Researcher: The target is a RelE/ParE family toxin of a type II toxin-antitoxin system from Bacteroidota: MKYRNIYDPVALVEYKEAVEWYKDRSIVAAENLVKEVAEMIATICKDPFRFRNVYNVFRETALKRYPYTIVYFVDEKKKKVIITSVFHNKRDPDKKYRKH

The starting minibinder is: EEEEEEKLKNLSAFLREALRAFSDIAKRIEKNGKASPEDKERLKKLRKKGEKLSPEDSSVQIGKHILDVLSDVVLP

How does it sit?

Modeller: Its first and third helices lie against a largely helical face of the target. From the first, Phe22 rests on the target's Leu12, Tyr15 and Lys16. From the third, Ile62 and His65 meet the target around Val34, with His65 hydrogen-bonding to the target's Tyr15. All structures and outcomes here are computed, not measured.

Researcher: Each step swaps binder residues in the incumbent, the best design so far. What does F22L do?

Modeller: The variant is expected to be a much stronger binder and becomes the incumbent. Leu22 keeps the target's Tyr15 and Lys16 and trades Leu12 for Val19. The binder's Leu70 picks up Leu12, while His65 loses its hydrogen bond. The smaller side chain may let the helices settle better.

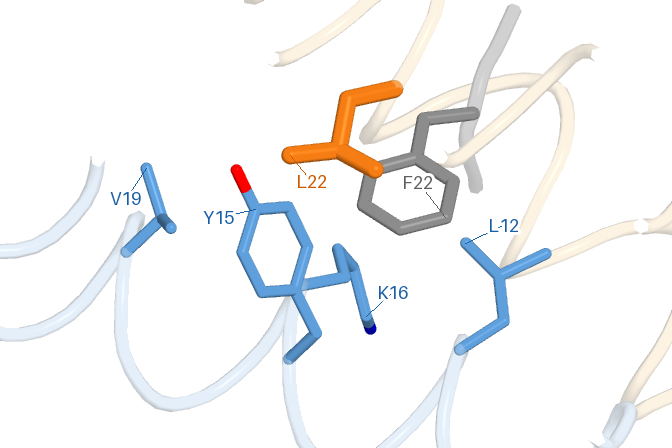
F22L, old side chain in gray and new in orange, with the target's Leu12, Tyr15, Lys16 and Val19 in blue. These views use one predicted model apiece and draw its polar contacts as dashes; the text goes by what most predictions agree on, which may be fewer bonds.

Researcher: And L19S with D72I?

Modeller: Expect a much weaker binder, with no reliable placement. Leu19 lay against the target's Lys23, while Asp72 hydrogen-bonded to its Asn5 and touched Ile6 and Tyr7. Either loss could matter.

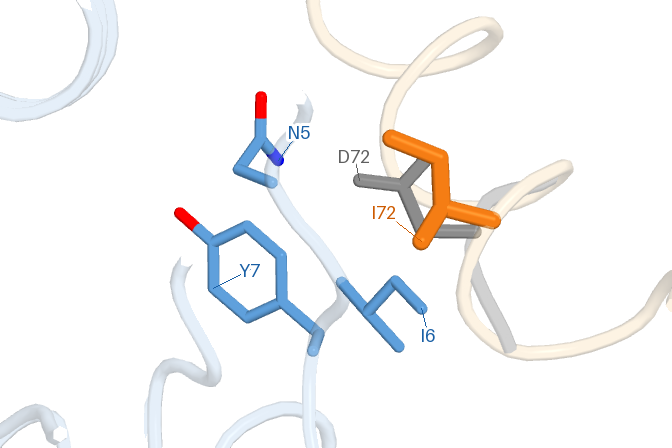
D72I laid onto the earlier pose, beside the target's Asn5, Ile6 and Tyr7.

Researcher: What about L15K and S23Y?

Modeller: This is expected to be a far weaker binder. Lys15 turns a packing contact with the target's Glu31 into a salt bridge, and Tyr23 retains serine's hydrogen bond to the target's Glu20. But the binder's Leu19, Leu22 and Ile62 all lose packing, which may outweigh the polar gains.

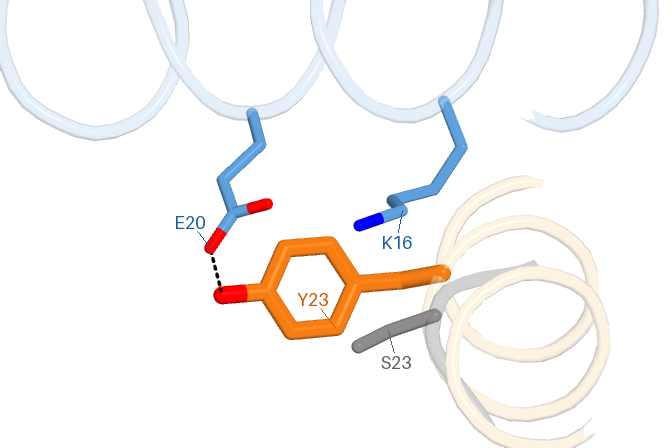
S23Y with the target's Lys16 and Glu20.

Researcher: P37E?

Modeller: It is expected to be an equally strong binder, so the incumbent stays. Neither residue, on the second helix, makes lasting contact with the target.

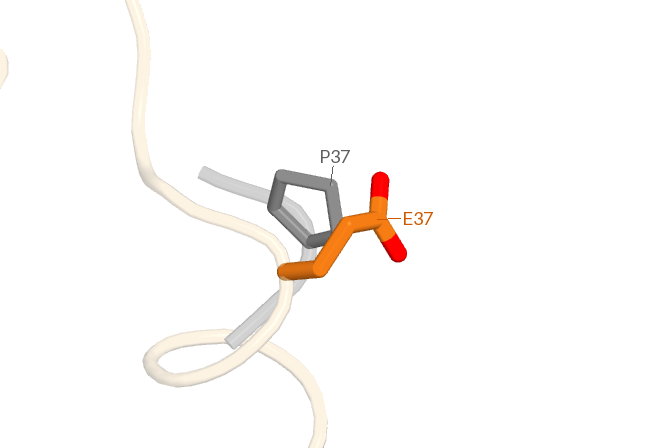
P37E, with no target residue close enough to draw.

Researcher: How does S23N fare?

Modeller: A much weaker binder is expected. Asn23 leans on the target's Lys16 instead of hydrogen-bonding to Glu20, and the binder's His65 leaves the target's Val34. Serine's small size and hydroxyl seem to suit this spot.

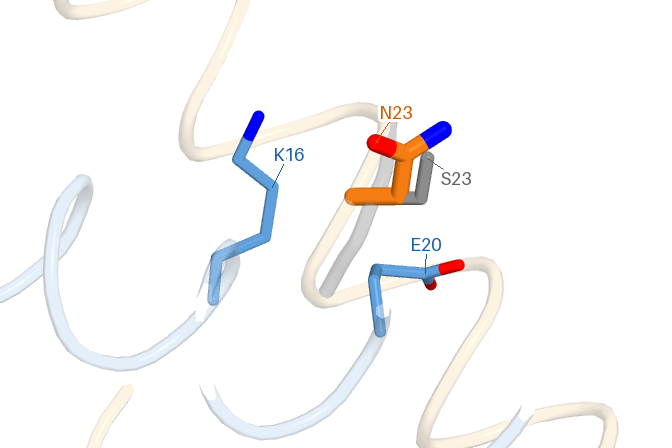
S23N near the target's Lys16 and Glu20.

Researcher: What happens with L22E?

Modeller: It is expected to be a far weaker binder, and its pose is uncertain. Leucine covered the target's Tyr15, Lys16 and Val19, where burying a carboxylate is probably costly.

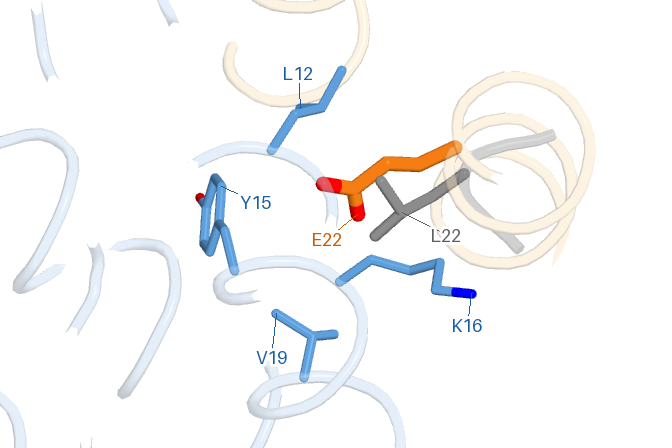
L22E among the target's Leu12, Tyr15, Lys16 and Val19.

Researcher: And L22R with L70F?

Modeller: Expect a much weaker binder, again without a dependable pose. Arginine brings charge to that same patch, and phenylalanine adds bulk where Leu70 met the target's Leu12. Their effects cannot be separated.

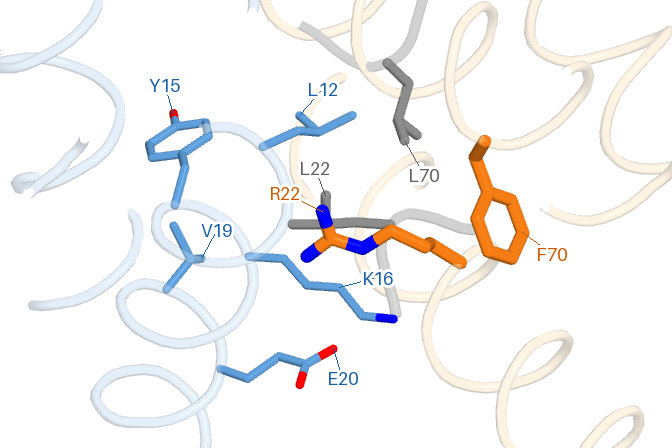
L22R and L70F with the target's Leu12, Tyr15, Lys16, Val19 and Glu20.

Researcher: What does I66A do?

Modeller: It gives what should be a far weaker binder, with no trustworthy placement. Ile66 rested on the target's Val34, and alanine is probably too short to fill that space.

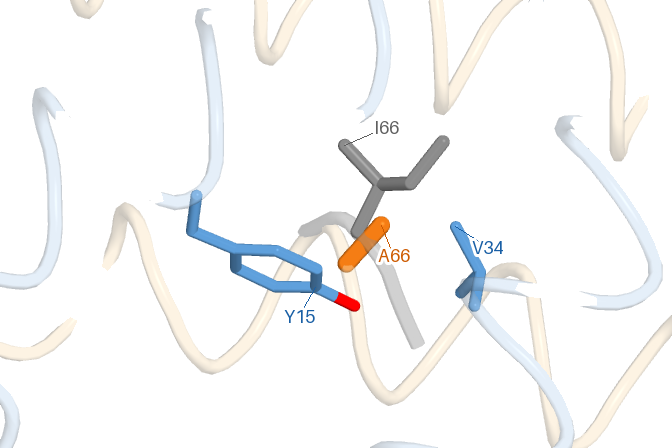
I66A beside the target's Tyr15 and Val34.

Researcher: I62R together with D72E?

Modeller: The pair is expected to make a much weaker binder. Arg62 keeps the target's Glu31 and Val34, adds Lys35 and forms a salt bridge with Glu31. Glu72, however, loses the hydrogen bond to the target's Asn5 and only grazes that strand. The binder's Leu22 and His65 also shed contacts.

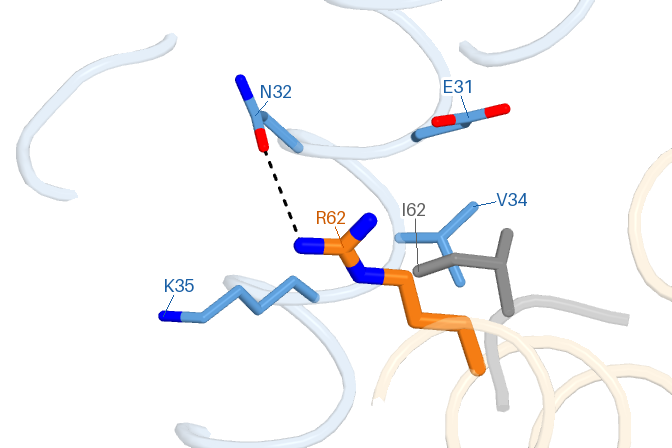
I62R with the target's Glu31, Asn32, Val34 and Lys35.

Researcher: How about V73L?

Modeller: A far weaker binder is expected. Leu73 keeps the target's Leu12 but trades Tyr7 for Pro9, and the binder's His65 slips off the target's Val34. The longer side chain may displace the third helix.

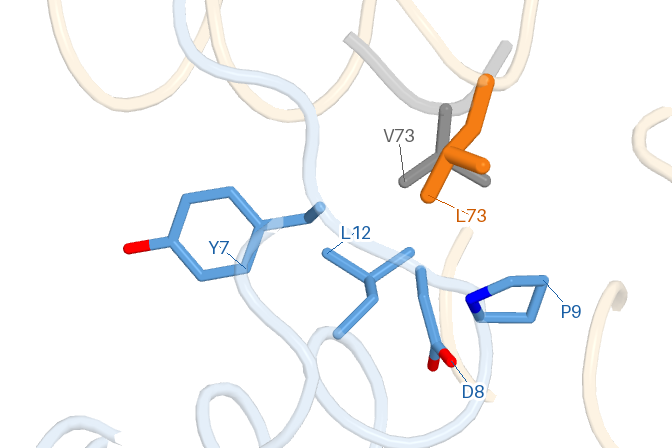
V73L near the target's Tyr7, Asp8, Pro9 and Leu12.

Researcher: And N10E with N32E?

Modeller: This is expected to be a stronger binder, and both swaps pass into the new incumbent. Neither first-helix position touches the target steadily, before or after, so contacts do not explain the gain. Glutamate favors helices more than asparagine does, which might contribute.

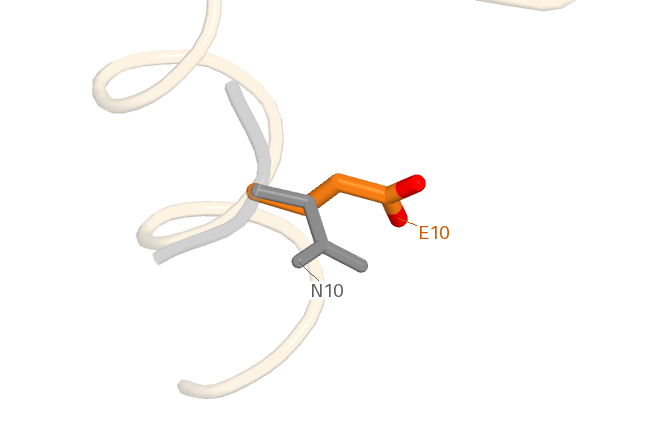
N10E, with no target residue near enough to show.

Researcher: What of K27R and L70R?

Modeller: Expect a much weaker binder, with no reliable pose. Lys27 only brushed the target's Lys16, whereas Leu70 sat on its Leu12. A charge on that nonpolar contact is the likelier cause, though this step cannot isolate it.

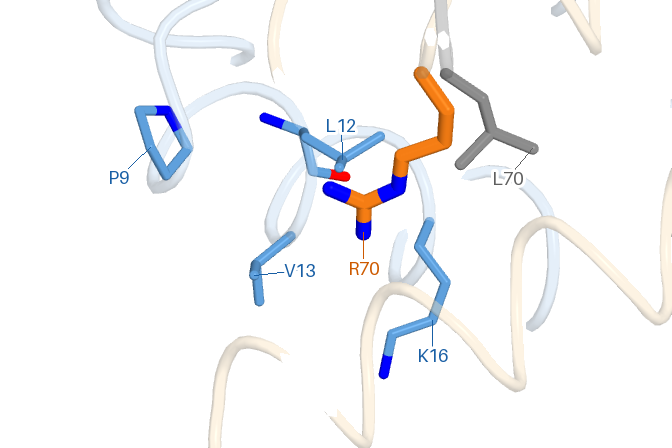
L70R laid onto the earlier pose, with the target's Pro9, Leu12, Val13 and Lys16.

Researcher: L22V plus D72L?

Modeller: It is expected to be a comparable binder, and the incumbent stands. Val22 keeps the target's Lys16 and exchanges Tyr15 and Val19 for Leu12. Leu72 gives up the hydrogen bonds to the target's Asn5 and Tyr7 backbone. New contacts may compensate, including one from the binder's Ala26 to the target's Pro9 and a hydrogen bond from His65 to the target's Tyr15.

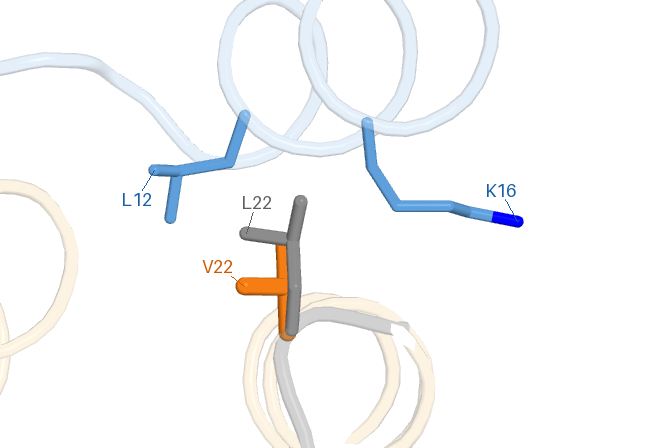
L22V with the target's Leu12 and Lys16, the old binder laid onto the new pose.

Researcher: And L22H?

Modeller: That is expected to be a far weaker binder, with no settled placement. A polar ring probably replaces leucine poorly against the target's Tyr15, Lys16 and Val19.

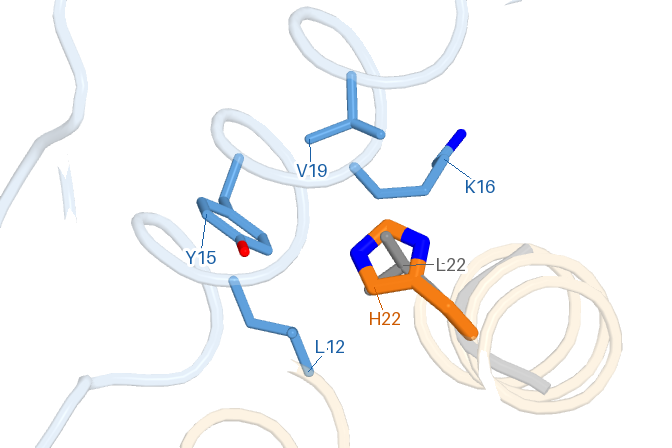
L22H laid onto the earlier pose, among the target's Leu12, Tyr15, Lys16 and Val19.

Researcher: What does I62H do?

Modeller: A much weaker binder is expected. His62 leaves the target's Glu31 and Val34 for Lys35, and the binder's Leu19 and Leu22 lose packing. Asp72 gains a salt bridge to the target's Arg4, apparently too little to compensate.

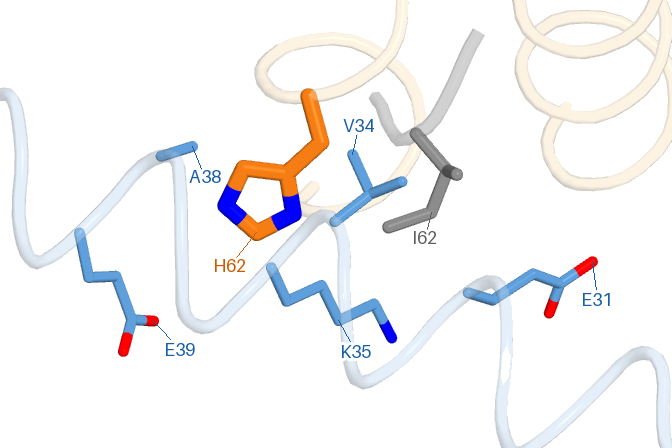
I62H near the target's Glu31, Val34, Lys35, Ala38 and Glu39.

Researcher: K27R on its own?

Modeller: It should be about as strong a binder as the incumbent, which stays. Arg27 gains a salt bridge to the target's Glu20 but approaches the like-charged Lys16, and these may cancel. That points to L70R as the damaging swap in the earlier pair.

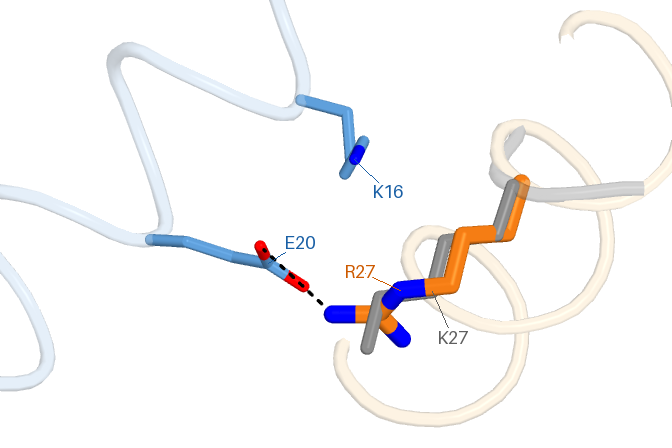
K27R with the target's Lys16 and Glu20.

Researcher: How do E30K and I62V fare?

Modeller: Expect a similarly strong binder, so neither swap is kept. Lys30 still touches the target's Val13 and replaces a like-charge approach to Glu17 with a salt bridge. Val62, branched near the backbone like isoleucine, holds the target's Glu31 and Val34 and adds Lys35.

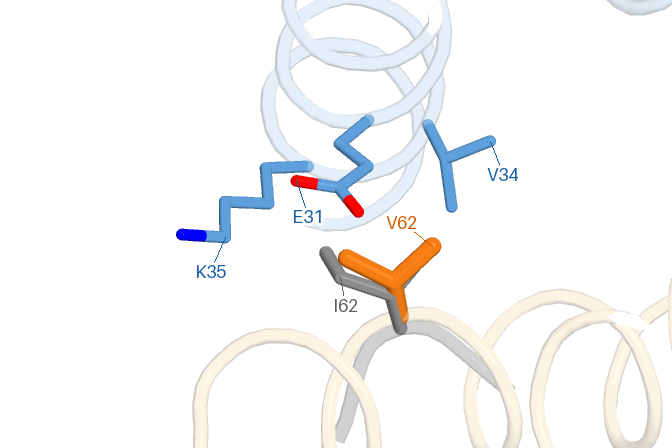
I62V beside the target's Glu31, Val34 and Lys35.

Researcher: And I62L?

Modeller: It is expected to be a far weaker binder. Leu62 touches the same target residues as valine did, so contacts alone do not explain this. The position may need branching at the beta carbon, which leucine, histidine and arginine all lack.

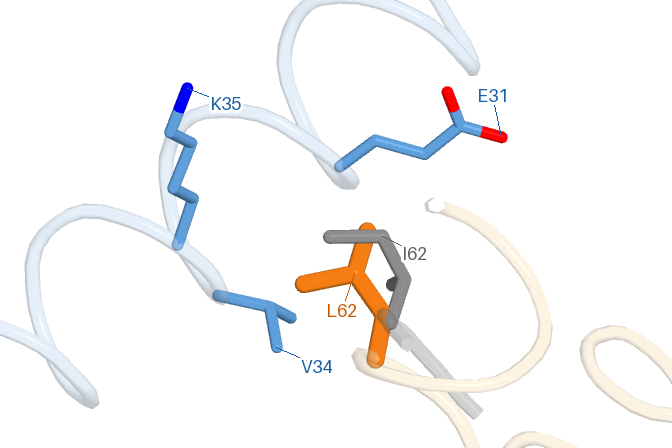
I62L against the target's Glu31, Val34 and Lys35.

Researcher: What about S23V with I66V?

Modeller: A much weaker binder is expected. Val23 touches the target's Lys16 and Glu20 but cannot make serine's hydrogen bond, and Val66 hardly reaches the target's Val34. The binder's Ile62 and His65 also lose packing, despite a new salt bridge from its Arg16 to the target's Glu31. Either swap could be responsible.

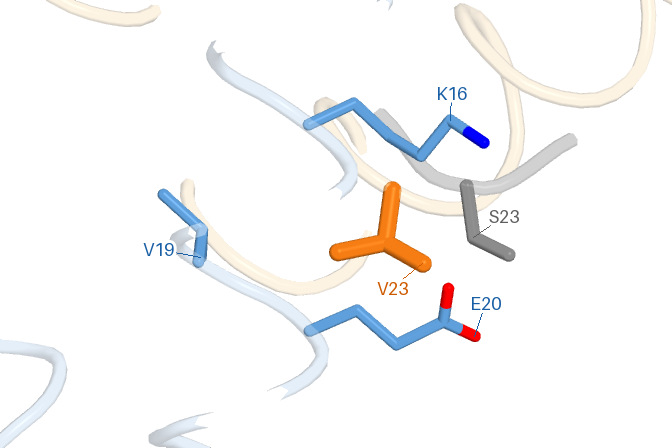
S23V with the target's Lys16, Val19 and Glu20.

Researcher: Which design is best overall?

Modeller: The one carrying F22L, N10E and N32E. It is expected to be a much stronger binder than the start, with a confidently modelled interface: EEEEEEKLKELSAFLREALRALSDIAKRIEKEGKASPEDKERLKKLRKKGEKLSPEDSSVQIGKHILDVLSDVVLP

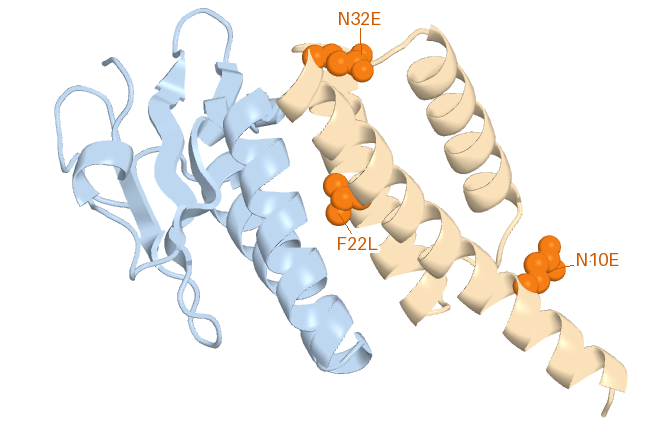
The final complex, target in pale blue and binder in pale orange, with side chains that differ from the start as orange spheres.

Researcher: So what does this target want from a binder?

Modeller: The predictions favor closely fitted nonpolar side chains. Binder position 22 suits leucine against the target's Tyr15, Lys16 and Val19, with valine tolerated in one pairing. Around the target's Val34, they favor a beta-branched residue at binder position 62 and isoleucine at 66. The binder's Leu70 and Val73 cover the target's Leu12.

Among polar contacts, they favor the binder's small Ser23, hydrogen-bonded to the target's Glu20. The binder's Asp72 holds the target's strand at Asn5 to Tyr7, though it appears replaceable in at least one setting. Glutamates at binder positions 10 and 32 are favored as a pair.

The predictions argue against polar or aromatic side chains at 22, charge at 70, a larger residue at 23 or 73, and a smaller one at 66. No variant that gains a salt bridge to the target is predicted to improve, so packing should not be traded for one.